Biochemist: The YcgL domain-containing protein from Psittacicella poses a mixed problem. Greasy strand residues lie close to lysines and an arginine, and a nearby helix sets greasy side chains beside acidic ones. How does a small helical binder cover the oil without clashing with the charge? These are the two chains.

Target: MLVSVYVTKDSKFFLYVPFNPKFKNNLELYEDIPTEVKAKFKDGRFIKTINIKEKKLVQISNEEEFNQALANNGFYLFKIDESFVEKQIQQHLKTK

Starting binder: DKKKRKKLKKLIKFIKKIIIKMFAIVIKAILKGNDEFLEELIEVFEEFIELLREVIKAQRDEGGDDEDEIDKLIKKYKKLRKKLEKVVKKYESS

Modelled complex:
Amino acid sequence: MLVSVYVTKDSKFFLYVPFNPKFKNNLELYEDIPTEVKAKFKDGRFIKTINIKEKKLVQISNEEEFNQALANNGFYLFKIDESFVEKQIQQHLKTK
Amino acid sequence: DKKKRKKLKKLIKFIKKIIIKMFAIVIKAILKGNDEFLEELIEVFEEFIELLREVIKAQRDEGGDDEDEIDKLIKKYKKLRKKLEKVVKKYESS
């Protein structure tokens, strides 16, 4: 399954959408994505189209959640915030 | 010593902010498939995690607020910050 990935200017949000070659990486053409989500990415950029079966995505701790978001909402929005980072830090402190 | 505890609290905040920035850089490295960059980033990330562990331990130890120990931790932070900057710069130009 091919997925196109966008990032906000401050690199705090990543947006994953199903690849659509007709859209030529124009995020505005995705009608299923809420306007407030697309607004976050106006000053952002396209990173790459990837095959999610071939790449481990560190930011996705639950593959089922990711797949359900794509199927149900037509996108997956991931935020790097203090809560997410704190969980990762505590997990590393615990295992090491 | 209130001043020394404040310094350690600030250092913890600075390390966590850098780790936040590193996650974005790591995700971009994974997406672009730059495995060499990713390996160097993970090494620096692990060093920051170890430094954070040392600073948290120093903050909790009542007898561990020796000014020399705090200065060593700050020096370690500055060295790691420079190491991260070098790694990022190395791969920005390629």
């Amino acid at each position: 399954m091919l997925v196109s990935v966008y990032v906000t200017k401050d690199s705090k949000f990543f947006l994953y959408v199903p690849f659509n070659p007709k859209f030529k990486n124009n995020l505005e053409l995705y009608e299923d994505i809420p306007t407030e989500v697309k607004a976050k990415f106006k000053d952002g950029r396209f990173i790459k189209t990837i095959n999610i079966k071939e790449k481990k995505l560190v930011q996705i701790s639950n593959e089922e959640e990711f797949n359900q978001a794509l199927a149900n909402n037509g996108f997956y929005l991931f935020k790097i915030d203090e809560s997410f980072v704190e969980k990762q830090i505590q997990q590393h402190l615990k295992t090491k | 010593d209130k001043k020394k505890r404040k310094k350690l609290k600030k250092l913890i905040k600075f390390i966590k902010k850098i780790i936040i920035k590193m996650f974005a850089i790591v995700i971009k490295a994974i997406l672009k498939g730059n495995d060499e960059f990713l390996e160097e980033l993970i090494e620096v990330f692990e060093e920051f995690i170890e430094l954070l562990r040392e600073v948290i331990k120093a903050q909790r130890d009542e007898g561990g607020d020796d000014e020399d120990e705090i200065d060593k931790l700050i020096k370690k932070y500055k060295k790691l910050r420079k190491k991260l900057e070098k790694v990022v710069k190395k791969y920005e130009s390629s």

Structural biologist: In the starting model, binder helix 1 covers much of the site. Its L31 reaches target V5, F14 and I47, while its F23 and I19 meet target V85. Helix 2 approaches target I89, H92 and L93. Both the structures and the binding effects we discuss are a model's computations, not laboratory measurements.

Biochemist: Take the mutant K32A, E50R, R53H. Binder K32 sits near like-charged target R45, E50 forms a salt bridge with target K96, and R53 hydrogen-bonds the backbone of target L93 while resting on L93 and K96. Is it correct to say that this mutant outperforms the starting design in binding the target?

Structural biologist: Incorrect; it is predicted to underperform, so the starting design remains the baseline. R50 holds nothing steadily, H53 keeps only L93, and A32 just grazes target K48. Elsewhere, binder F45 loses H92 and L31 loses F14. R50 carries the same charge as K96, which may contribute, but the three mutations aren't separated.

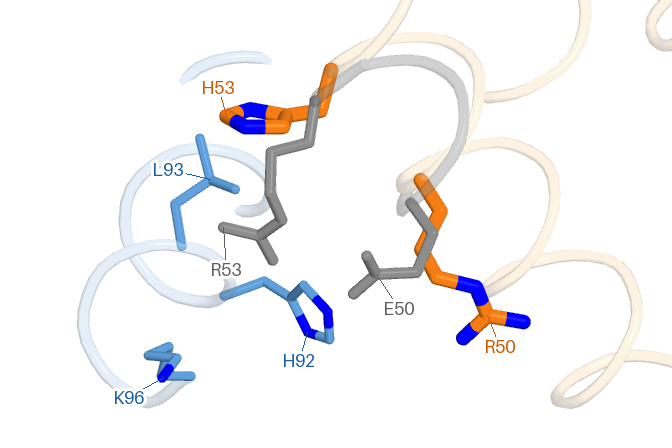
R53H and E50R near target H92, L93 and K96, with the old side chain gray, the new one orange and the target's residues blue. In every panel, a dashed line is a polar contact in that particular model; only those that persist from model to model count as bonds in the text.

Biochemist: Next is I30L, E50M, L52A. Binder I30 lies against target V58 and its backbone hydrogen-bonds K55; E50 has the K96 salt bridge, and L52 covers target I89. Would these mutations leave the binder binding the target any differently from the baseline?

Structural biologist: Yes, more weakly, by prediction, and the baseline stands. L30 touches target L57 and V58 but loses the bond to K55. A52 still meets I89, and M50 finds no steady partner. Uncharged M50 cannot replace the salt bridge, which is one likely factor among three changes.

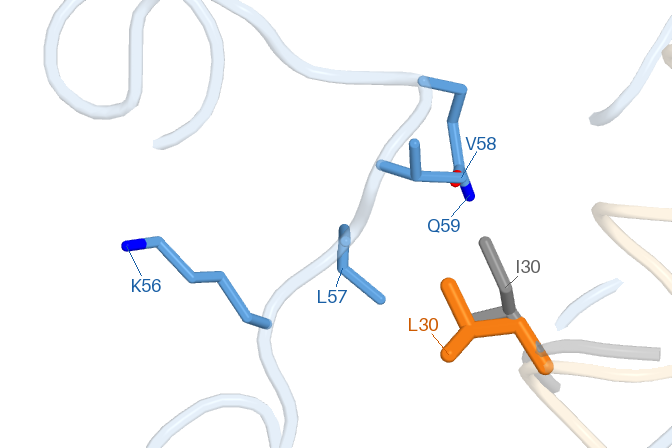
I30L near target K56, L57, V58 and Q59.

Biochemist: Now L31I, L38E, F45R. Binder L31 covers target V5, F14 and I47, L38 has no steady contact, and F45 rests on target H92. Is binding to the target preserved in this mutant?

Structural biologist: Preserved and improved, according to the model, so all three mutations enter the baseline. I31 covers the same three target residues, while E38 and R45 show no steady contact in this pose. Binder E46 gains H92 and I49 gains L93, but I20 loses E82 and R53 loses its hydrogen bond to L93. These mixed contacts don't clearly explain the gain.

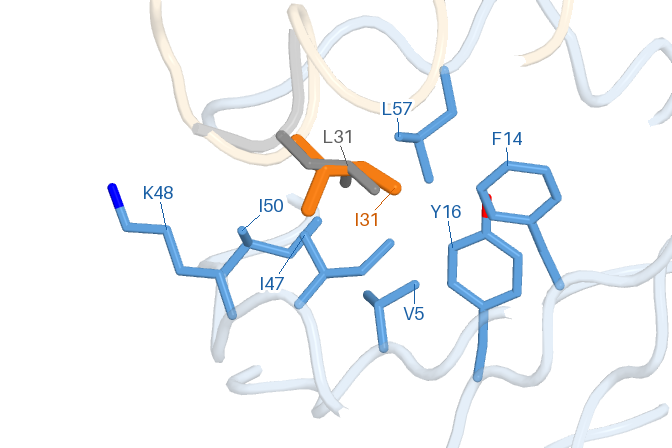
L31I near target V5, F14, I47 and neighbouring strand residues.

Biochemist: On that baseline, consider K32A, E50M, Y77E. Binder K32 touches target I47 and sits near R45, with its backbone bonded to K48. E50 lightly touches H92, L93 and K96, and Y77 in helix 3 has no steady contact. Does this mutant stick better to the target?

Structural biologist: No, it is predicted to bind worse, and the baseline is unchanged. A32 keeps the backbone bond to K48 but loses I47. M50 and E77 have no steady contact, and binder I49 loses L93. Losing negative charge near basic K96 may matter again, though the mutations remain entangled.

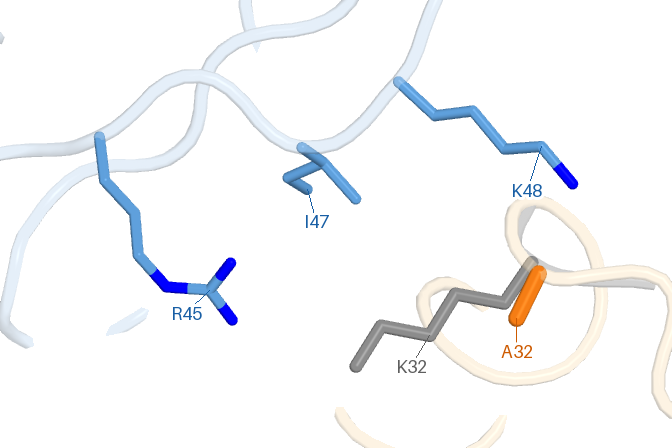
K32A near target R45, I47 and K48.

Biochemist: What about A24G, I25Q, K28A? Binder A24 grazes target S11, F14 and I80, and I25 touches nothing steadily. K28 lies along V7 and F14 and hydrogen-bonds S11, yet sits near like-charged R45. Is it correct to say that this mutant outperforms the baseline?

Structural biologist: Correct; it is predicted to outperform it, and all three mutations are carried forward. A28 keeps F14 only, Q25 brushes S11, and G24 retains its light touches. Binder I20 regains E82, K21 reaches D10, and the I31 backbone bonds to K55, while F23 gives up F84 and Q88. Removing positive charge near R45 could ease repulsion, though no variant isolates that effect.

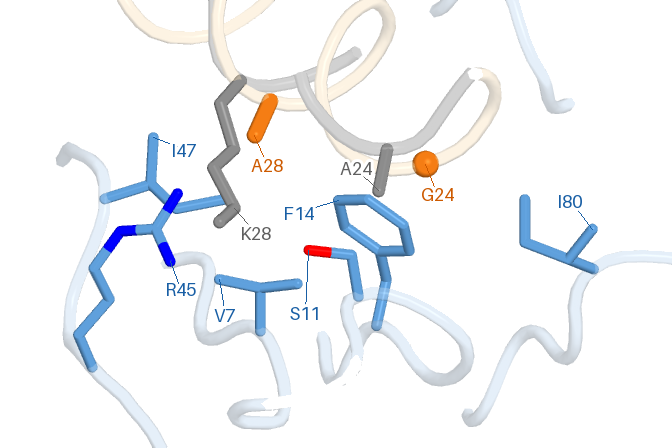
K28A and A24G near target V7, S11, F14, R45, I47 and I80.

Biochemist: Then I20K, I30K, I31F. Binder I20 lies against target E82 and V85, and I30 against V58. I31 covers V5, F14 and I47, with its backbone bonded to K55. Would this mutant bind the target any differently from the baseline?

Structural biologist: Yes, far more weakly in the prediction, so none of it is kept. K20 gains a salt bridge with target E86, and K30 still touches V58. F31 spreads over V5, F14, Y16, I50, L57 and Q59 but loses I47. More contacts don't mean better predicted binding here. K30 adds positive charge near K55 and K56, a plausible cost.

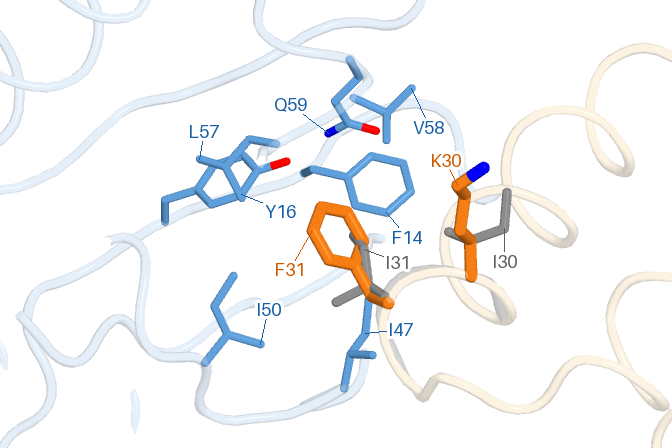
I31F and I30K near target F14, Y16, I47, I50, L57, V58 and Q59.

Biochemist: Consider A28L, I31R, G33D. Binder A28 touches target F14, I31 covers V5, F14 and I47 and bonds to K55 through its backbone, and G33 grazes K55. Is binding to the target preserved?

Structural biologist: No, it's sharply reduced by prediction, and the baseline holds. The model finds no pose it can trust, so there are no new contacts to interpret. Charged R31 is probably a poor match for the greasy patch, but L28 and D33 could contribute.

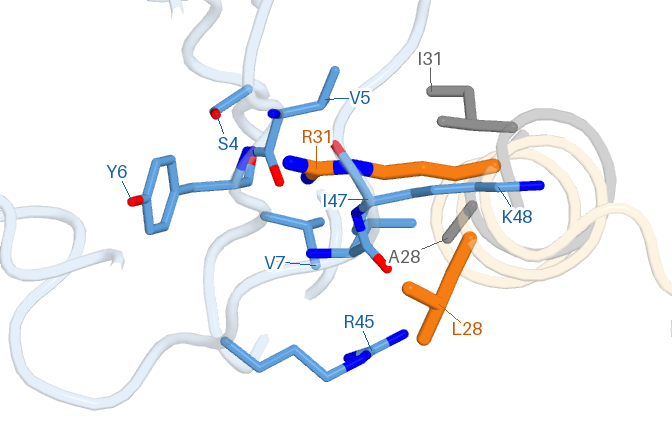
I31R and A28L, laid onto the earlier design's pose, near target V5, V7, R45, I47 and K48.

Biochemist: How about I30S, G33Y, R53Y? Binder I30 rests on target V58, G33 grazes K55, and R53 touches L93 while its side chain hydrogen-bonds the L93 backbone. Does this make the binder stick better?

Structural biologist: No, it makes predicted binding worse, and the baseline stays. The S30 backbone bonds to K55, but contact with V58 disappears. Y33 has no steady partner. Y53 touches L93 and K96 without the former hydrogen bond, and K32 loses its backbone bond to K48. Small, polar S30 likely suits greasy V58 poorly, though it is one of three suspects.

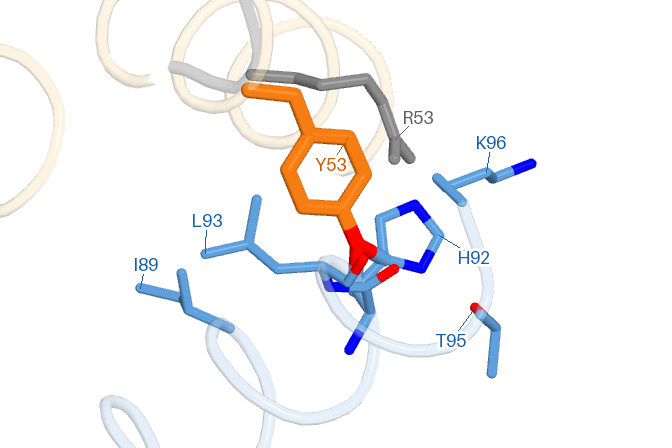
R53Y near target I89, H92, L93, T95 and K96.

Biochemist: Next, K32A, E62P, D66S. The binder's K32 backbone bonds to target K48, while loop residues E62 and D66 have no steady target contact. Is it correct to say that this mutant outperforms the baseline?

Structural biologist: Incorrect; predicted performance is about on par, so the baseline is kept. A32 lightly touches I47 and K48, and P62 and S66 remain without steady contacts. The positive charge of K32 seems dispensable in this context, at least alongside the two loop changes.

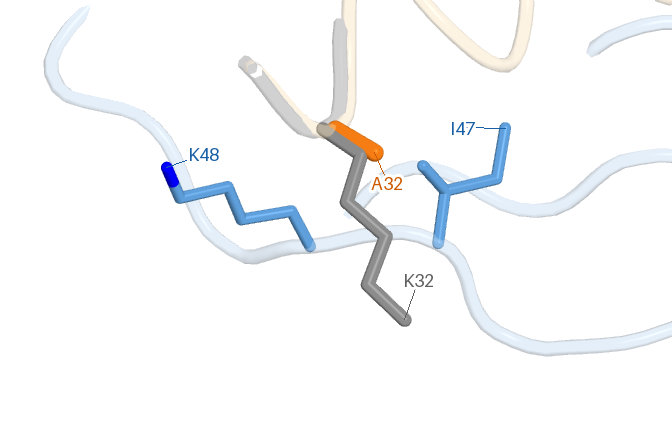
K32A near target I47 and K48.

Biochemist: And F23I, E50K, I56R? Binder F23 lies against target V85, E50 grazes H92, and I56 grazes L93. Would the mutant bind any differently from the baseline?

Structural biologist: Yes, more weakly, the model predicts, and the baseline remains. Yet I23 touches I80, F84, V85 and Q88, K50 still grazes H92, and R56 forms a salt bridge with E86. Meanwhile binder I19 trades I89 for V85, I20 loses E82, and K21 loses D10. Contacts at the mutated sites don't explain the decline.

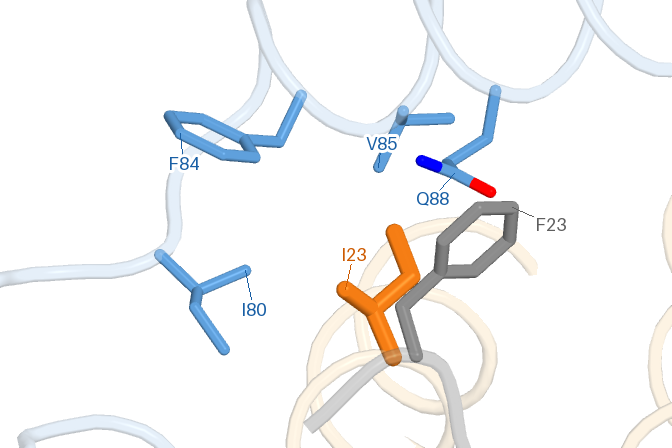
F23I near target I80, F84, V85 and Q88.

Biochemist: Let's take I31A, K32R, E50D. Binder I31 covers target V5, F14 and I47 and bonds to K55 through its backbone; the K32 backbone bonds to K48, and E50 grazes H92. Is binding preserved in this mutant?

Structural biologist: No, it's predicted to fall a long way, leaving the baseline in place. A31 retains its backbone bond but loses all three greasy partners. R32 touches I47 and keeps the K48 bond, though near like-charged R45, and D50 forms a salt bridge with K96. Alanine is probably too small for the greasy patch, and the new salt bridge doesn't compensate.

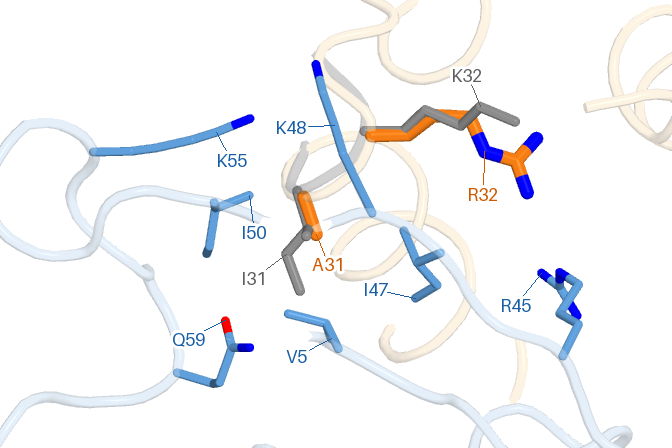
I31A and K32R near target V5, R45, I47, K48, I50, K55 and Q59.

Biochemist: Now K16D, F23P, I31V. Binder K16 has a salt bridge with target E86, F23 touches V85, and I31 covers V5, F14 and I47 with a backbone bond to K55. Does this mutant stick better to the target?

Structural biologist: No, predicted binding is far worse, and the baseline survives. There is no dependable pose, so new contacts can't be read. D16 would put negative charge where K16 meets acidic E86, a likely problem. The effect of V31 can't be judged from this combination.

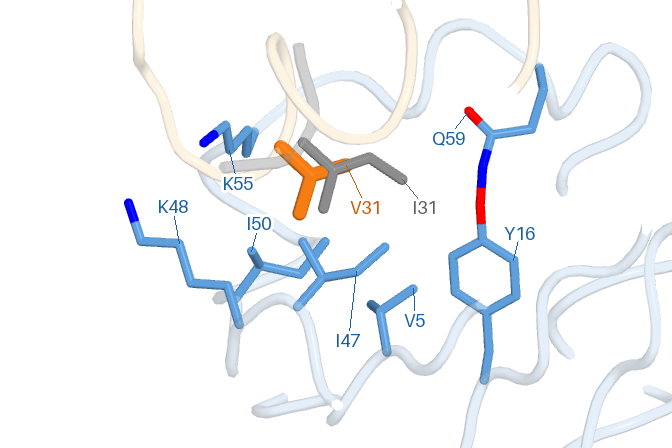
I31V, laid onto the earlier design's pose, near target V5, Y16, I47, K48, I50, K55 and Q59.

Biochemist: Try K21L, F23L, K32P. Binder K21 lies against target D10, F23 against V85, and the K32 backbone bonds to K48. Is it correct to say that this mutant outperforms the baseline?

Structural biologist: Incorrect; it is predicted to underperform, and the baseline stays. The binder shifts on the target. L21 only grazes D10, L23 only brushes F84 and V85, and P32 touches I47 but loses the K48 bond. K16 gains a salt bridge with E82, while I19 loses I89 and R53 loses its bond to L93. Leucine lacks phenylalanine's aromatic ring, which may weaken position 23.

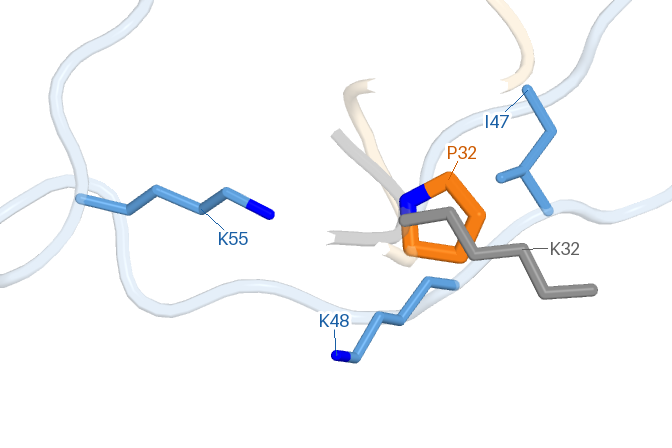
K32P near target I47, K48 and K55.

Biochemist: What of G24A, I30K, S93N? Binder G24 grazes target S11, F14 and I80, I30 rests on V58, and S93 in helix 3 has no steady contact. Would this bind any differently from the baseline?

Structural biologist: Yes, far more weakly by prediction, so the baseline is retained. A24 touches S11 and F14, N93 remains without steady contact, and K30 only grazes K55 and K56. Binder A28 loses F14, K21 loses D10, and R53 loses its bond to L93. Like charge around K30 is again a reasonable suspect.

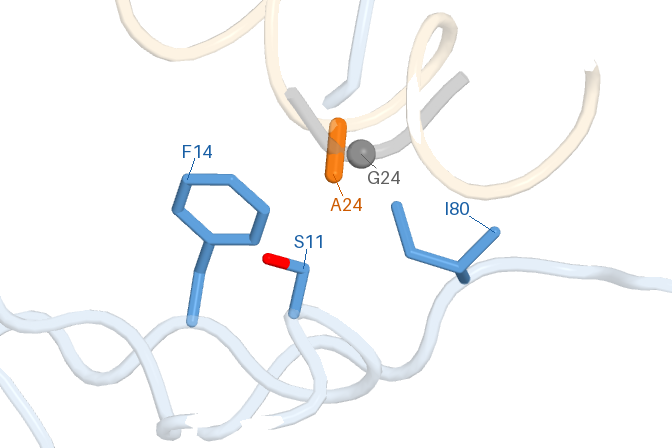
G24A near target S11, F14 and I80.

Biochemist: Then I20V, G33A, I49L. Binder I20 lies against target E82 and V85, G33 grazes K55, and I49 touches H92. Is binding preserved?

Structural biologist: Preserved and improved, in the model's estimate, and all three mutations join the baseline. V20 touches D81 and V85, the A33 backbone bonds to K48 and K55, and L49 reaches Q88, I89 and H92. The added greasy contact between L49 and I89 may help, but the gain belongs to the combination.

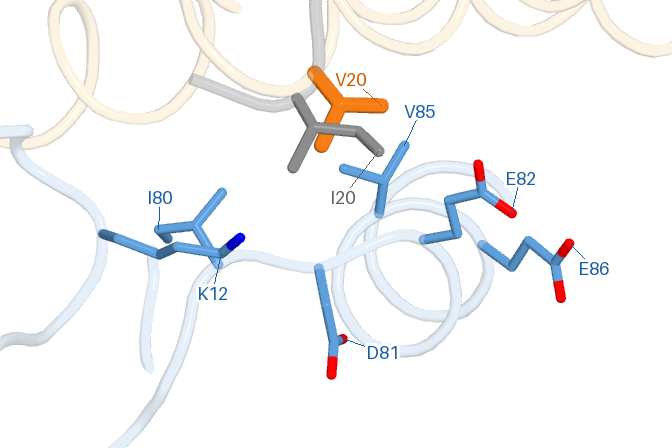
I20V near target K12, I80, D81, E82, V85 and E86.

Biochemist: Consider I27L, I30Y, R45Y. Binder I27 touches target F14 and Q59, and I30 touches V58 with a backbone bond to K55. R45 now rests on V58 and hydrogen-bonds both its backbone and Q88. Does this mutant stick better?

Structural biologist: No, binding is predicted to be far worse, and the baseline stands. L27 keeps the same partners, Y30 keeps the K55 bond but loses V58, and Y45 has no steady contact. L49 also loses I89. The loss of R45's hydrogen bonds is a likely contributor, alongside the change at position 30.

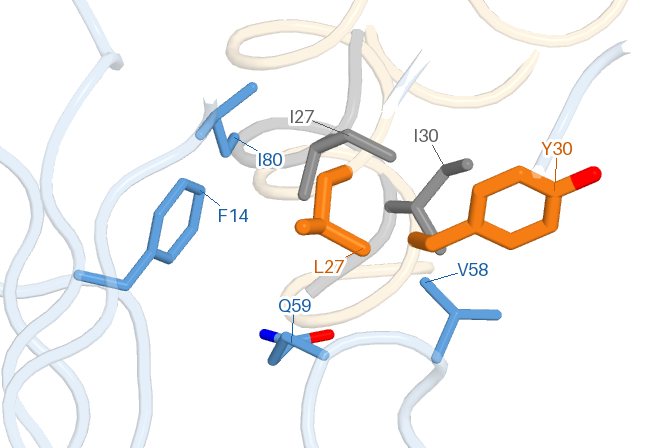
I27L and I30Y near target F14, V58, Q59 and I80.

Biochemist: Which design finishes as the overall best?

Structural biologist: The mutant with I20V, G33A and I49L, which also carries L31I, L38E, F45R, A24G, I25Q and K28A. It is predicted to bind far better than the starting design.

Best design: DKKKRKKLKKLIKFIKKIIVKMFGQVIAAIIKANDEFEEELIEVREEFLELLREVIKAQRDEGGDDEDEIDKLIKKYKKLRKKLEKVVKKYESS

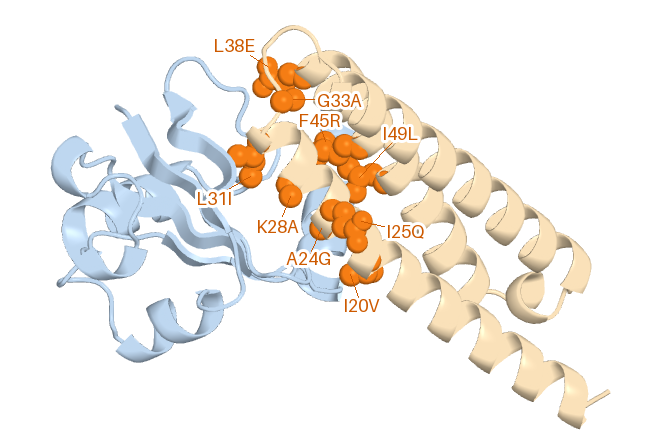
The whole final complex, with the target pale blue, the binder pale orange, and the side chains that differ from the start as orange spheres.

Biochemist: So what does this target want from a binder?

Structural biologist: The predictions favor a greasy core in helix 1. Isoleucine at binder position 31 suits target V5, F14 and I47; mutants with F, R, A or V there all fare worse, though always alongside other mutations. I30 belongs against V58, and lysine there accompanies two large losses. F23 looks best kept aromatic against F84 and V85, and position 28 small, beside F14.

Biochemist: And the polar positions?

Structural biologist: They should complement the target's charge. In the final model, E38 pairs with K55, E39 with K56, and K16 with E82. R45 hydrogen-bonds the V58 backbone and Q88, while L49 covers I89. Keeping E50 and R53 is sensible, since every mutant that changes them fares worse, but none isolates either one. The K32 side chain appears more tolerant, as K32A appears in a mutant predicted on par; proline there accompanies a loss.

Biochemist: What should a designer avoid?

Structural biologist: Avoid positive charge at positions 30 and 31, small or polar replacements in the greasy core, and acidic residues facing E82 and E86. Avoid counting contacts as proof, too: F31 and I23 both touch more of the target, yet their mutants are predicted to bind less well.